The nanobody covered a helical face of a diguanylate cyclase from Pseudomonadota, together with the loops beside it, a surface that mixed polar and charged side chains with hydrophobic ones. All structures here were predicted, and each statement about binding rests on scoring those models rather than on measurement.

Target sequence: MPEAIKQKRMLRLVKSTNAIKSEQKPMIDSEDYYKQVERYAEQIRNTSNADEIIGILDIVLSETRGLRFSDEVFAAQEQVKRAEQKIESLKSELEQLRGLVQTDQMTGAFNRRGLEDIFKREAARADRNAQSLGVILVDLDNFKQINDNFGHQYGDSVLINLVTVAKETLRPSDIVARFGGEEFVILLPDVEMQDALTIIQRIQNNLTKSFSIQSDSKTLPITFSAGVALRSFGEHQNSVLSRADKALYQAKRTGKNRAIPALI

Starting nanobody: QVQLVESGGGLVQAGGSLRLSCGASGTISIFIWMGWYRQASGKQRELVASIIKGGVALYADSVKGRFTISRDNAKNTVYLQMNSLKPEDTAVYYCKALRNLLGIVFDYWGQGTQVTVSS

Predicted starting complex, target first:
């Protein structure tokens, strides 16, 4: 017999005996129960009335059933609590493993694998809702020069700052992924081209305003170039990224430190 | 649970100095990155200084030469020395830190401390 069915039957029985009178009392521990039984035994010994004795016995039976049922419910509740704790522990462990698979260890951005999964989901959502999905391909300007002149720890600092600034500028629904060493992809659900250009320009301004390299008398501004594409209905990831890449290439050739919208 | 607590904010006259501190509790791990953000009334939060574990610091142009970020890895604490303060430096200043835990990067924020620079 499943434990749930047995428990339902016990709960129904307790409710029936409550109509008789005893159920509204607090739970009695085993020592209090034995003391109460001794008191009932004295009452029985001091009466010759059969109806009174039967009434006392009915009370004893009701309290005994309440005690047993309450112990079974308590044990079941403890098992549920332990199972819930185990489930929460396993969920936490699963989330940690998922993070290792889908995120970049240096910056905390999604990695290329994580981007593929998220793109599939966001593209399907965009098609269902007849919405655009903004796709921005970002590449740091002069990143080799930064590393060569100031060292790899400096380049690492720039990569971390780019992701940090981007995340603080973007909405929670927006996605930042590291696509290569100095290349990033930003996904913007439900935006038009002008919105995407405005958002990426704000990231650029925040990055440039926030960071320049100064050593001795040298200053090297930290900028990026971007290609911005709006994904069309049913457009595959490779197609929209290719359009963004062509726009990015043009941004690099026409002076860097700019975002170029991609042609349809 | 990792918690960041800022201190050292307050009211100061233009040209004055303040030193902000941000201490971490709930972990002995050294943060891979620490930074100070500020948010002026009606404006978006902006990063003004950052420092990585190896000591490399980056500064916003608006504070370069006036602000100095430093960190004490043994105390897991980051400092922002603010000199030659201007009224436009008035903002709530927030500490942020990044922790690499088993290959996953987690971010933590302080609650903020008010800095007010009177003209």
């Amino acid at each position: 017999m499943p434990e749930a069915i047995k428990q339902k039957r016990m709960l129904r029985l307790v409710k029936s005996t409550n109509a008789i009178k005893s159920e509204q009392k607090p739970m009695i521990d085993s020592e209090d129960y034995y003391k109460q039984v001794e008191r009932y035994a004295e009452q029985i010994r001091n009466t010759s009335n059969a109806d009174e004795i039967i009434g006392i016995l009915d009370i004893v039976l009701s309290e005994t059933r309440g005690l047993r049922f309450s112990d079974e419910v308590f044990a079941a509740q403890e098992q549920v609590k332990r199972a819930e704790q185990k489930i929460e522990s396993l969920k936490s462990e699963l989330e940690q493993l998922r993070g290792l698979v889908q995120t970049d260890q240096m910056t905390g951005a999604f990695n290329r694998r994580g981007l593929e999964d998220i793109f599939k989901r966001e593209a399907a959502r965009a098609d269902r809702n007849a919405q655009s999905l903004g796709v921005i391909l970002v590449d740091l300007d002069n990143f080799k020069q930064i590393n060569d002149n100031f060292g790899h720890q400096y380049g690492d600092s720039v990569l971390i700052n780019l992701v940090t600034v981007a995340k603080e500028t973007l909405r929670p629904s927006d996605i930042v992924a590291r696509f290569g060493g100095e290349e990033f992809v930003i996904l913007l659900p439900d935006v038009e081209m002008q919105d995407a250009l405005t958002i990426i320009q704000r990231i650029q301004n925040n990055l440039t305003k926030s960071f320049s390299i100064q050593s001795d008398s040298k200053t090297l501004p930290i900028t990026f170039s971007a290609g911005v594409a709006l994904r069309s209905f049913g457009e595959h990831q490779n197609s929209v990224l290719s359009r963004a890449d062509k726009a990015l290439y043009q941004a690099k050739r026409t002076g860097k430190n700019r975002a170029i919208p991609a042609l349809i | 649970q990792v918690q960041l607590v800022e201190s050292g904010g307050g009211l100061v006259q233009a040209g004055g100095s303040l030193r902000l501190s941000c201490g971490a509790s709930g972990t002995i791990s050294i943060f891979i990155w620490m930074g100070w953000y500020r948010q002026a009334s009606g404006k978006q939060r902006e990063l003004v200084a950052s420092i990585i574990k190896g000591g490399v610091a980056l500064y916003a142009d608006s504070v370069k030469g006036r602000f100095t970020i430093s960190r004490d890895n043994a105390k897991n604490t980051v400092y922002l020395q603010m000199n030659s303060l201007k009224p436009e430096d008035t903002a709530v200043y927030y500490c942020k830190a990044l922790r690499n835990l088993l290959g996953i990067v987690f971010d933590y924020w302080g609650q903020g401390t008010q800095v007010t620079v009177s003209s």

Numbering is sequential along each chain, not by an antibody scheme. Each mutant was made from the reference, the best nanobody so far, which at first was the starting design.

## Mutant 1: position 54

G to S at position 54, in CDR2, was predicted to be tolerated. The glycine had only grazed target Q153, and the serine hydrogen-bonded to it. The added bond brought no clear benefit, and the reference was kept.

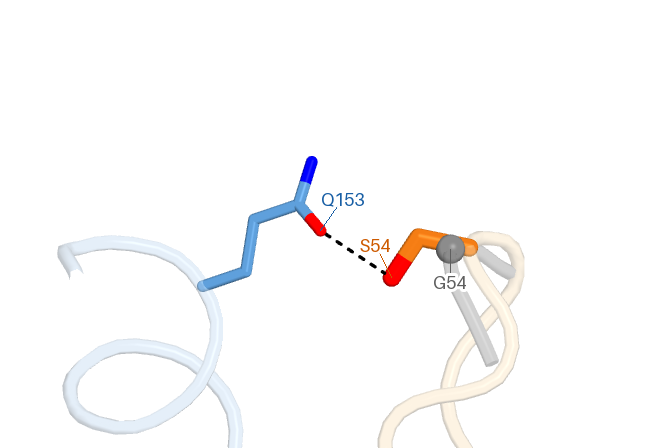
G to S at position 54 beside target Q153, with the old side chain gray, the new one orange and target residues blue. These views use one predicted model apiece and draw its polar contacts as dashes; some don't hold up in repeat predictions, and the text doesn't count them.

## Mutant 2: positions 50 and 100

S to L at position 50 with N to S at position 100 greatly reduced predicted binding. In the reference, S50 in CDR2 hydrogen-bonded to target N161, and N100 in CDR3 to the backbone of target Q105. Leucine lacks a hydroxyl and serine is shorter than asparagine, so either bond may have been lost, but the mutant could not be placed reliably.

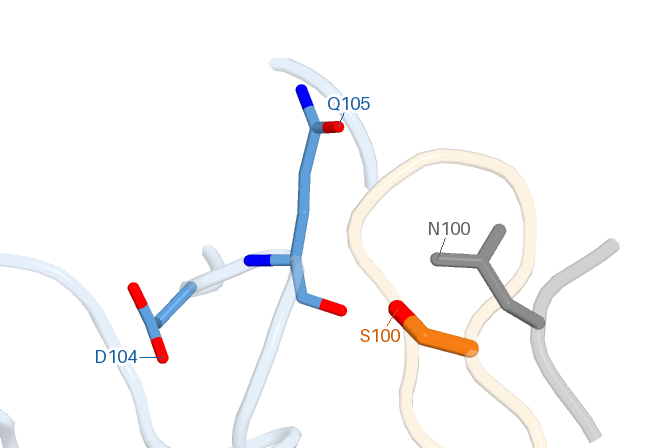
N to S at position 100, laid onto the reference pose, near target D104 and Q105.

## Mutant 3: position 96

K to R at position 96, in CDR3, was predicted to be severely damaging. The lysine had rested against target T164 and formed a salt bridge with target E168. Arginine keeps the charge, so its broader tip may have fitted poorly, though the model was too uncertain to show this.

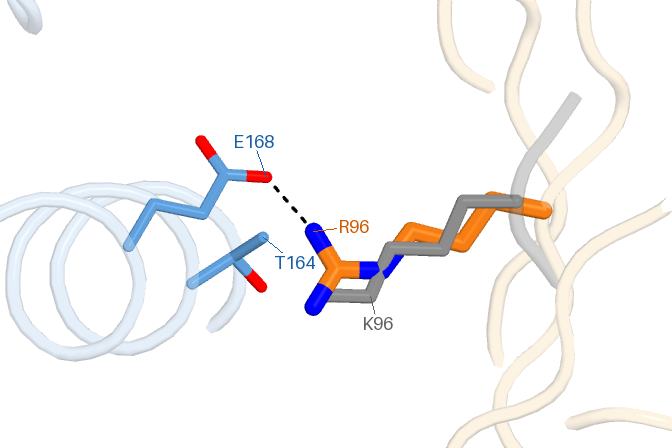
K to R at position 96, with target T164 and E168.

## Mutant 4: position 59

Y to D at position 59, in CDR2, left predicted binding essentially unchanged and was not adopted. Both residues only brushed target S210 and S212, and the aspartate also came near target F211, suggesting that the tyrosine ring had contributed little.

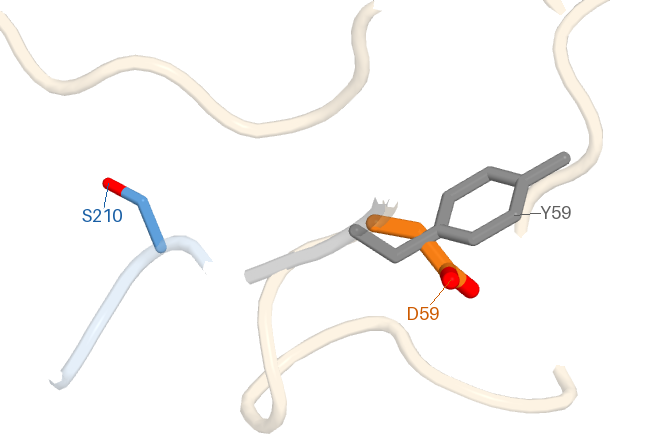
Y to D at position 59, next to target S210.

## Mutant 5: positions 52 and 103

With I to L at position 52 and G to A at position 103, predicted affinity was far lower. Binder I52 in CDR2 had leaned on target Q153 and S157, while binder G103 in CDR3 skimmed target L100 and Q105. No dependable arrangement emerged, and neither mutation could be blamed separately.

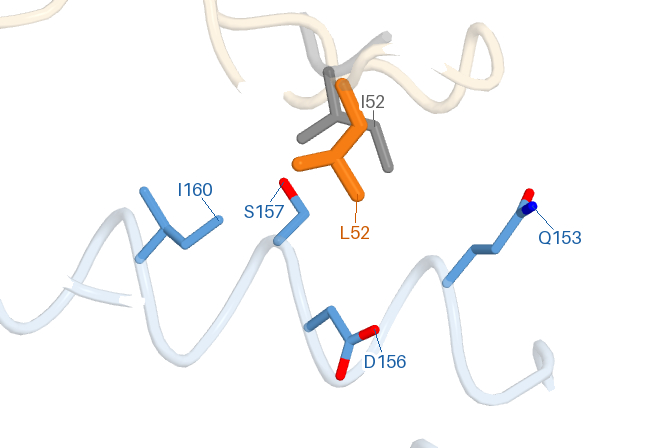
I to L at position 52, among target Q153, D156, S157 and I160.

## Mutant 6: positions 52 and 104

I to V at position 52 plus I to L at position 104 was predicted to destabilize the complex strongly. Binder I104 in CDR3 had lain against target Q96, G99 and L100. Reshaping it, or shortening the side chain that met target Q153 and S157, may have spoiled the fit, but the new contacts were unresolved.

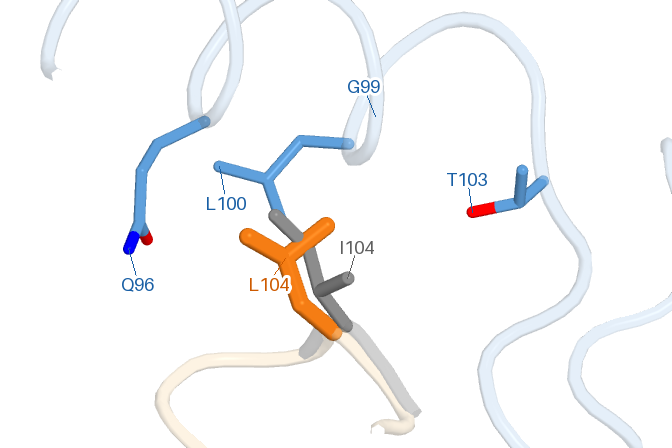
I to L at position 104, laid onto the reference pose, with target Q96, G99, L100 and T103.

## Mutant 7: positions 33 and 56

Combining W to M at position 33 with V to T at position 56 was far inferior by the score. Binder W33 in CDR1 had covered target I160 and T164 and hydrogen-bonded to target N161. Binder V56 in CDR2 had contacted target Q153 and Y154. The mutant's placement was uncertain, and either change could have been responsible.

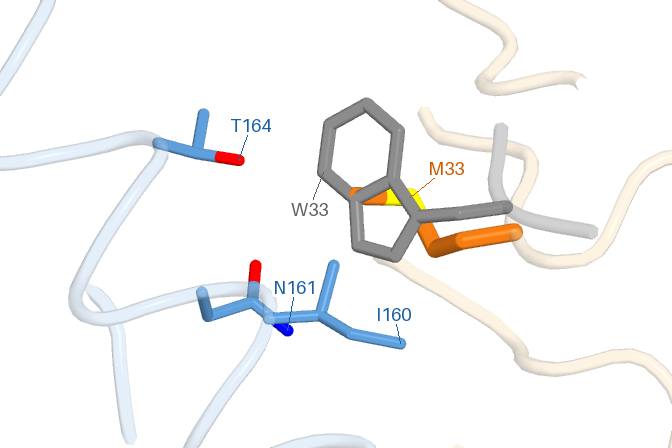
W to M at position 33, facing target I160, N161 and T164.

## Mutant 8: position 33

Predicted binding was sharply reduced by W to Y at position 33. The model gave no trustworthy contacts. Tyrosine is aromatic and can donate a hydrogen bond, but probably could not reach target N161 while covering target I160 and T164 as the indole had.

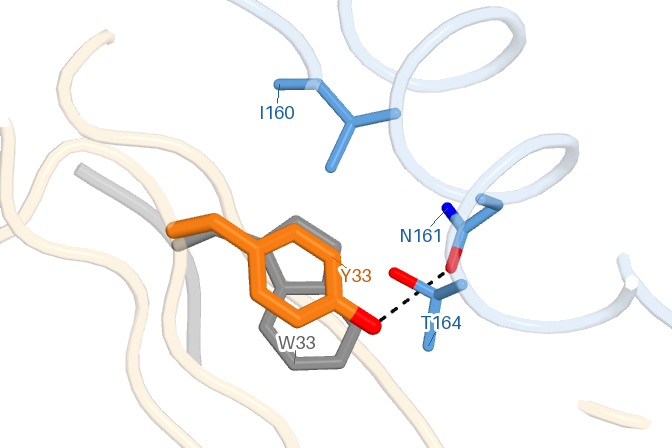
W to Y at position 33, with target I160, N161 and T164.

## Mutant 9: position 52

I to H at position 52 was predicted to be highly damaging. A flat, polar ring may be a poor substitute for a branched hydrocarbon against target Q153 and S157, although no reliable complex was available to confirm this.

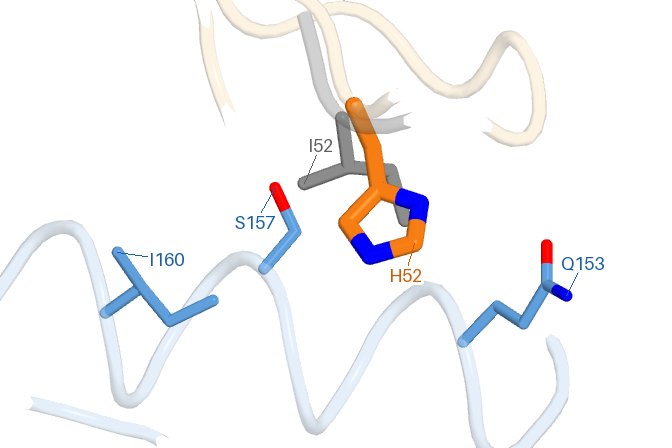
I to H at position 52, laid onto the reference pose, near target Q153, S157 and I160.

## Mutant 10: positions 58 and 103

L to A at position 58 and G to N at position 103 together gave much lower predicted affinity. Binder L58 in CDR2 had nestled among target Y154, S157, V158 and F211, where alanine would probably leave a gap. Losing the flexible glycine could also have mattered, and the uncertain model did not separate these explanations.

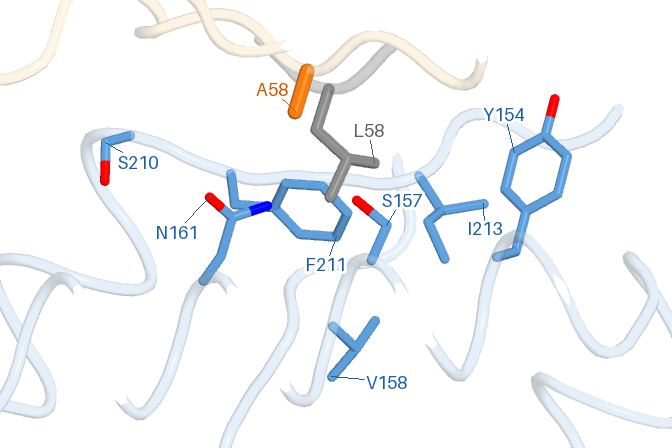
L to A at position 58, amid target residues including Y154, S157, V158 and F211.

## Mutant 11: position 33

W to F at position 33 was far inferior by the score, so the starting design remained the reference. Phenylalanine offers less surface to target I160 and T164 and no donor for target N161. Like tyrosine, it yielded no reliable placement, suggesting that aromatic character alone was insufficient.

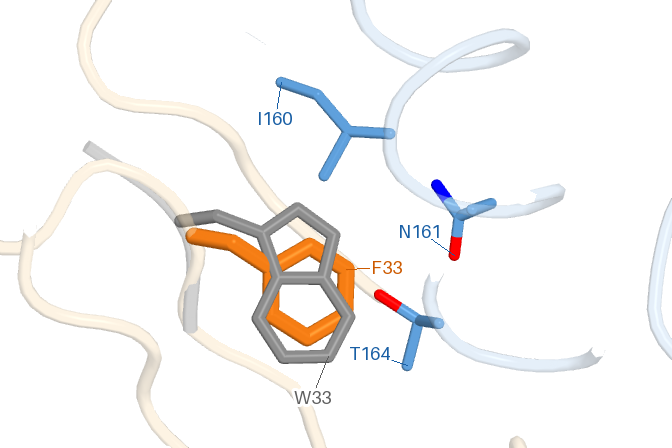
W to F at position 33, opposite target I160, N161 and T164.

## Mutant 12: positions 54 and 59

G to Q at position 54 with Y to I at position 59 was predicted to be advantageous, and this mutant became the reference. Both positions had been marginal contacts. Now binder Q54 lay against target Q153, and binder I59 met target S212, their backbones hydrogen-bonding. Binder A57 gained contact and a similar backbone bond with target Q214, and binder A60 reached target F211. Closer pairing with this target loop may explain the gain, but neither mutation was tested alone.

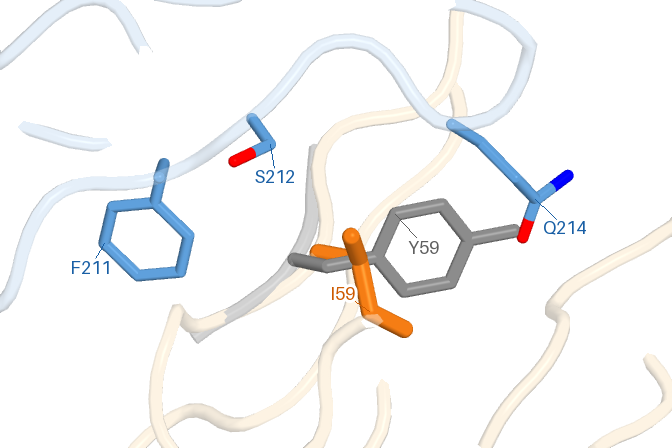
Y to I at position 59, with the old binder laid onto the new pose, beside target F211, S212 and Q214.

## Mutant 13: position 56

V to G at position 56 improved predicted binding and was carried forward. The valine's contacts with target Q153 and Y154 gave way to a hydrogen bond from the glycine backbone to target S157. Binder Y37 left target T164 and gained a hydrogen bond to target E168. Binder A60 traded target F211 for contact and backbone pairing with target S210, and binder Q54 lost its packing against target Q153. Removing the side chain plausibly let the nanobody settle differently.

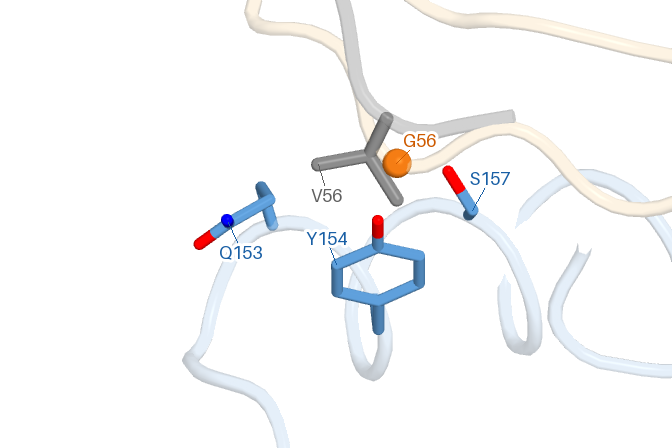
V to G at position 56, with target Q153, Y154 and S157.

## Mutant 14: position 56

G to S at position 56 lowered predicted affinity, so the glycine stayed. Serine kept the backbone bond to target S157, touched target Q153 and Y154 and hydrogen-bonded to that glutamine, which binder Q54 also met again. These added contacts did not explain the loss.

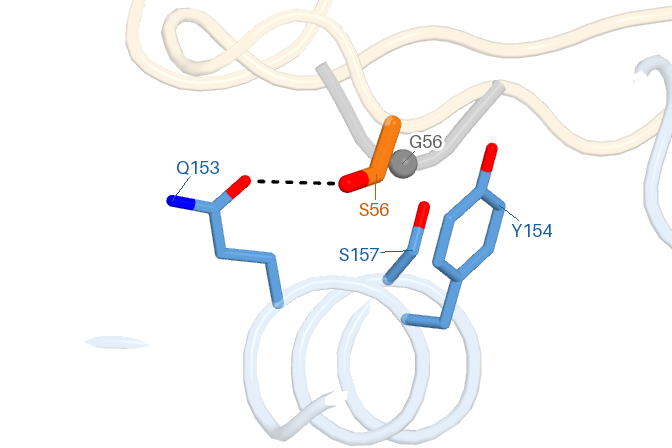
G to S at position 56, near target Q153, Y154 and S157.

## Mutant 15: position 98

L to K at position 98, in CDR3, was predicted to stabilize the complex and was retained. The leucine had scarcely reached target I160 and T164, whereas the lysine lay against both. No new salt bridge appeared, so the benefit may have come from its longer, flexible side chain.

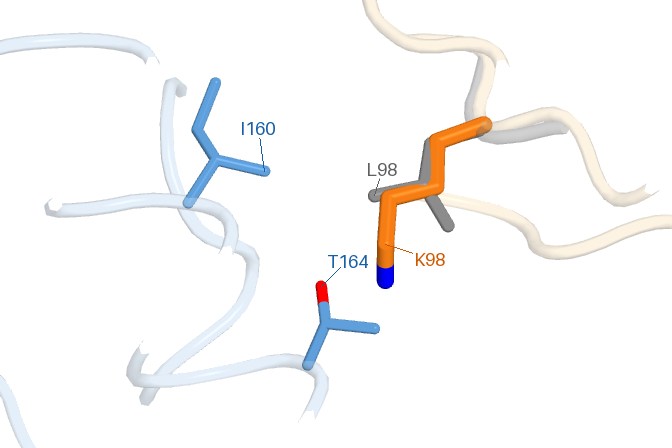
L to K at position 98, with target I160 and T164.

## The resulting design

Mutant 15 was the best overall, far superior to the start by the score and with a confidently modelled interface. It carried G to Q at position 54, V to G at position 56, Y to I at position 59 and L to K at position 98.

Final nanobody: QVQLVESGGGLVQAGGSLRLSCGASGTISIFIWMGWYRQASGKQRELVASIIKQGGALIADSVKGRFTISRDNAKNTVYLQMNSLKPEDTAVYYCKAKRNLLGIVFDYWGQGTQVTVSS

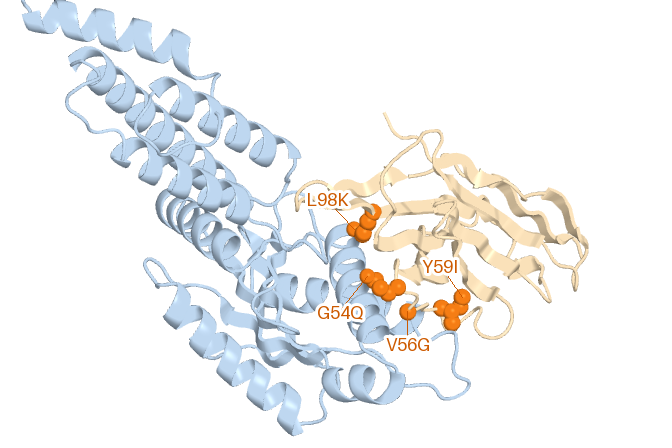
The whole final complex, with the target pale blue, the binder pale orange and side chains that differ from the start as orange spheres.

## What this target wants

Along the target helix, the predictions favored binder W33 over target I160 and T164, hydrogen-bonded to target N161, and binder K96 paired with target E168. They also favored branched I52, glycine at position 56 and the long side chain of K98 in the binder. Its small polar S50, hydrophobic L58 and hydrogen-bonding N100 stayed in the interface, though each was mutated only with a partner. Along the target stretch from S210 to Q214, the best models used backbone hydrogen bonds from binder A57, I59 and A60.

The predictions argued against smaller aromatics at binder position 33, histidine at 52, valine or serine at 56 and arginine at 96. Even conservative replacements could be costly, and an extra side-chain hydrogen bond to target Q153 did not improve predicted binding.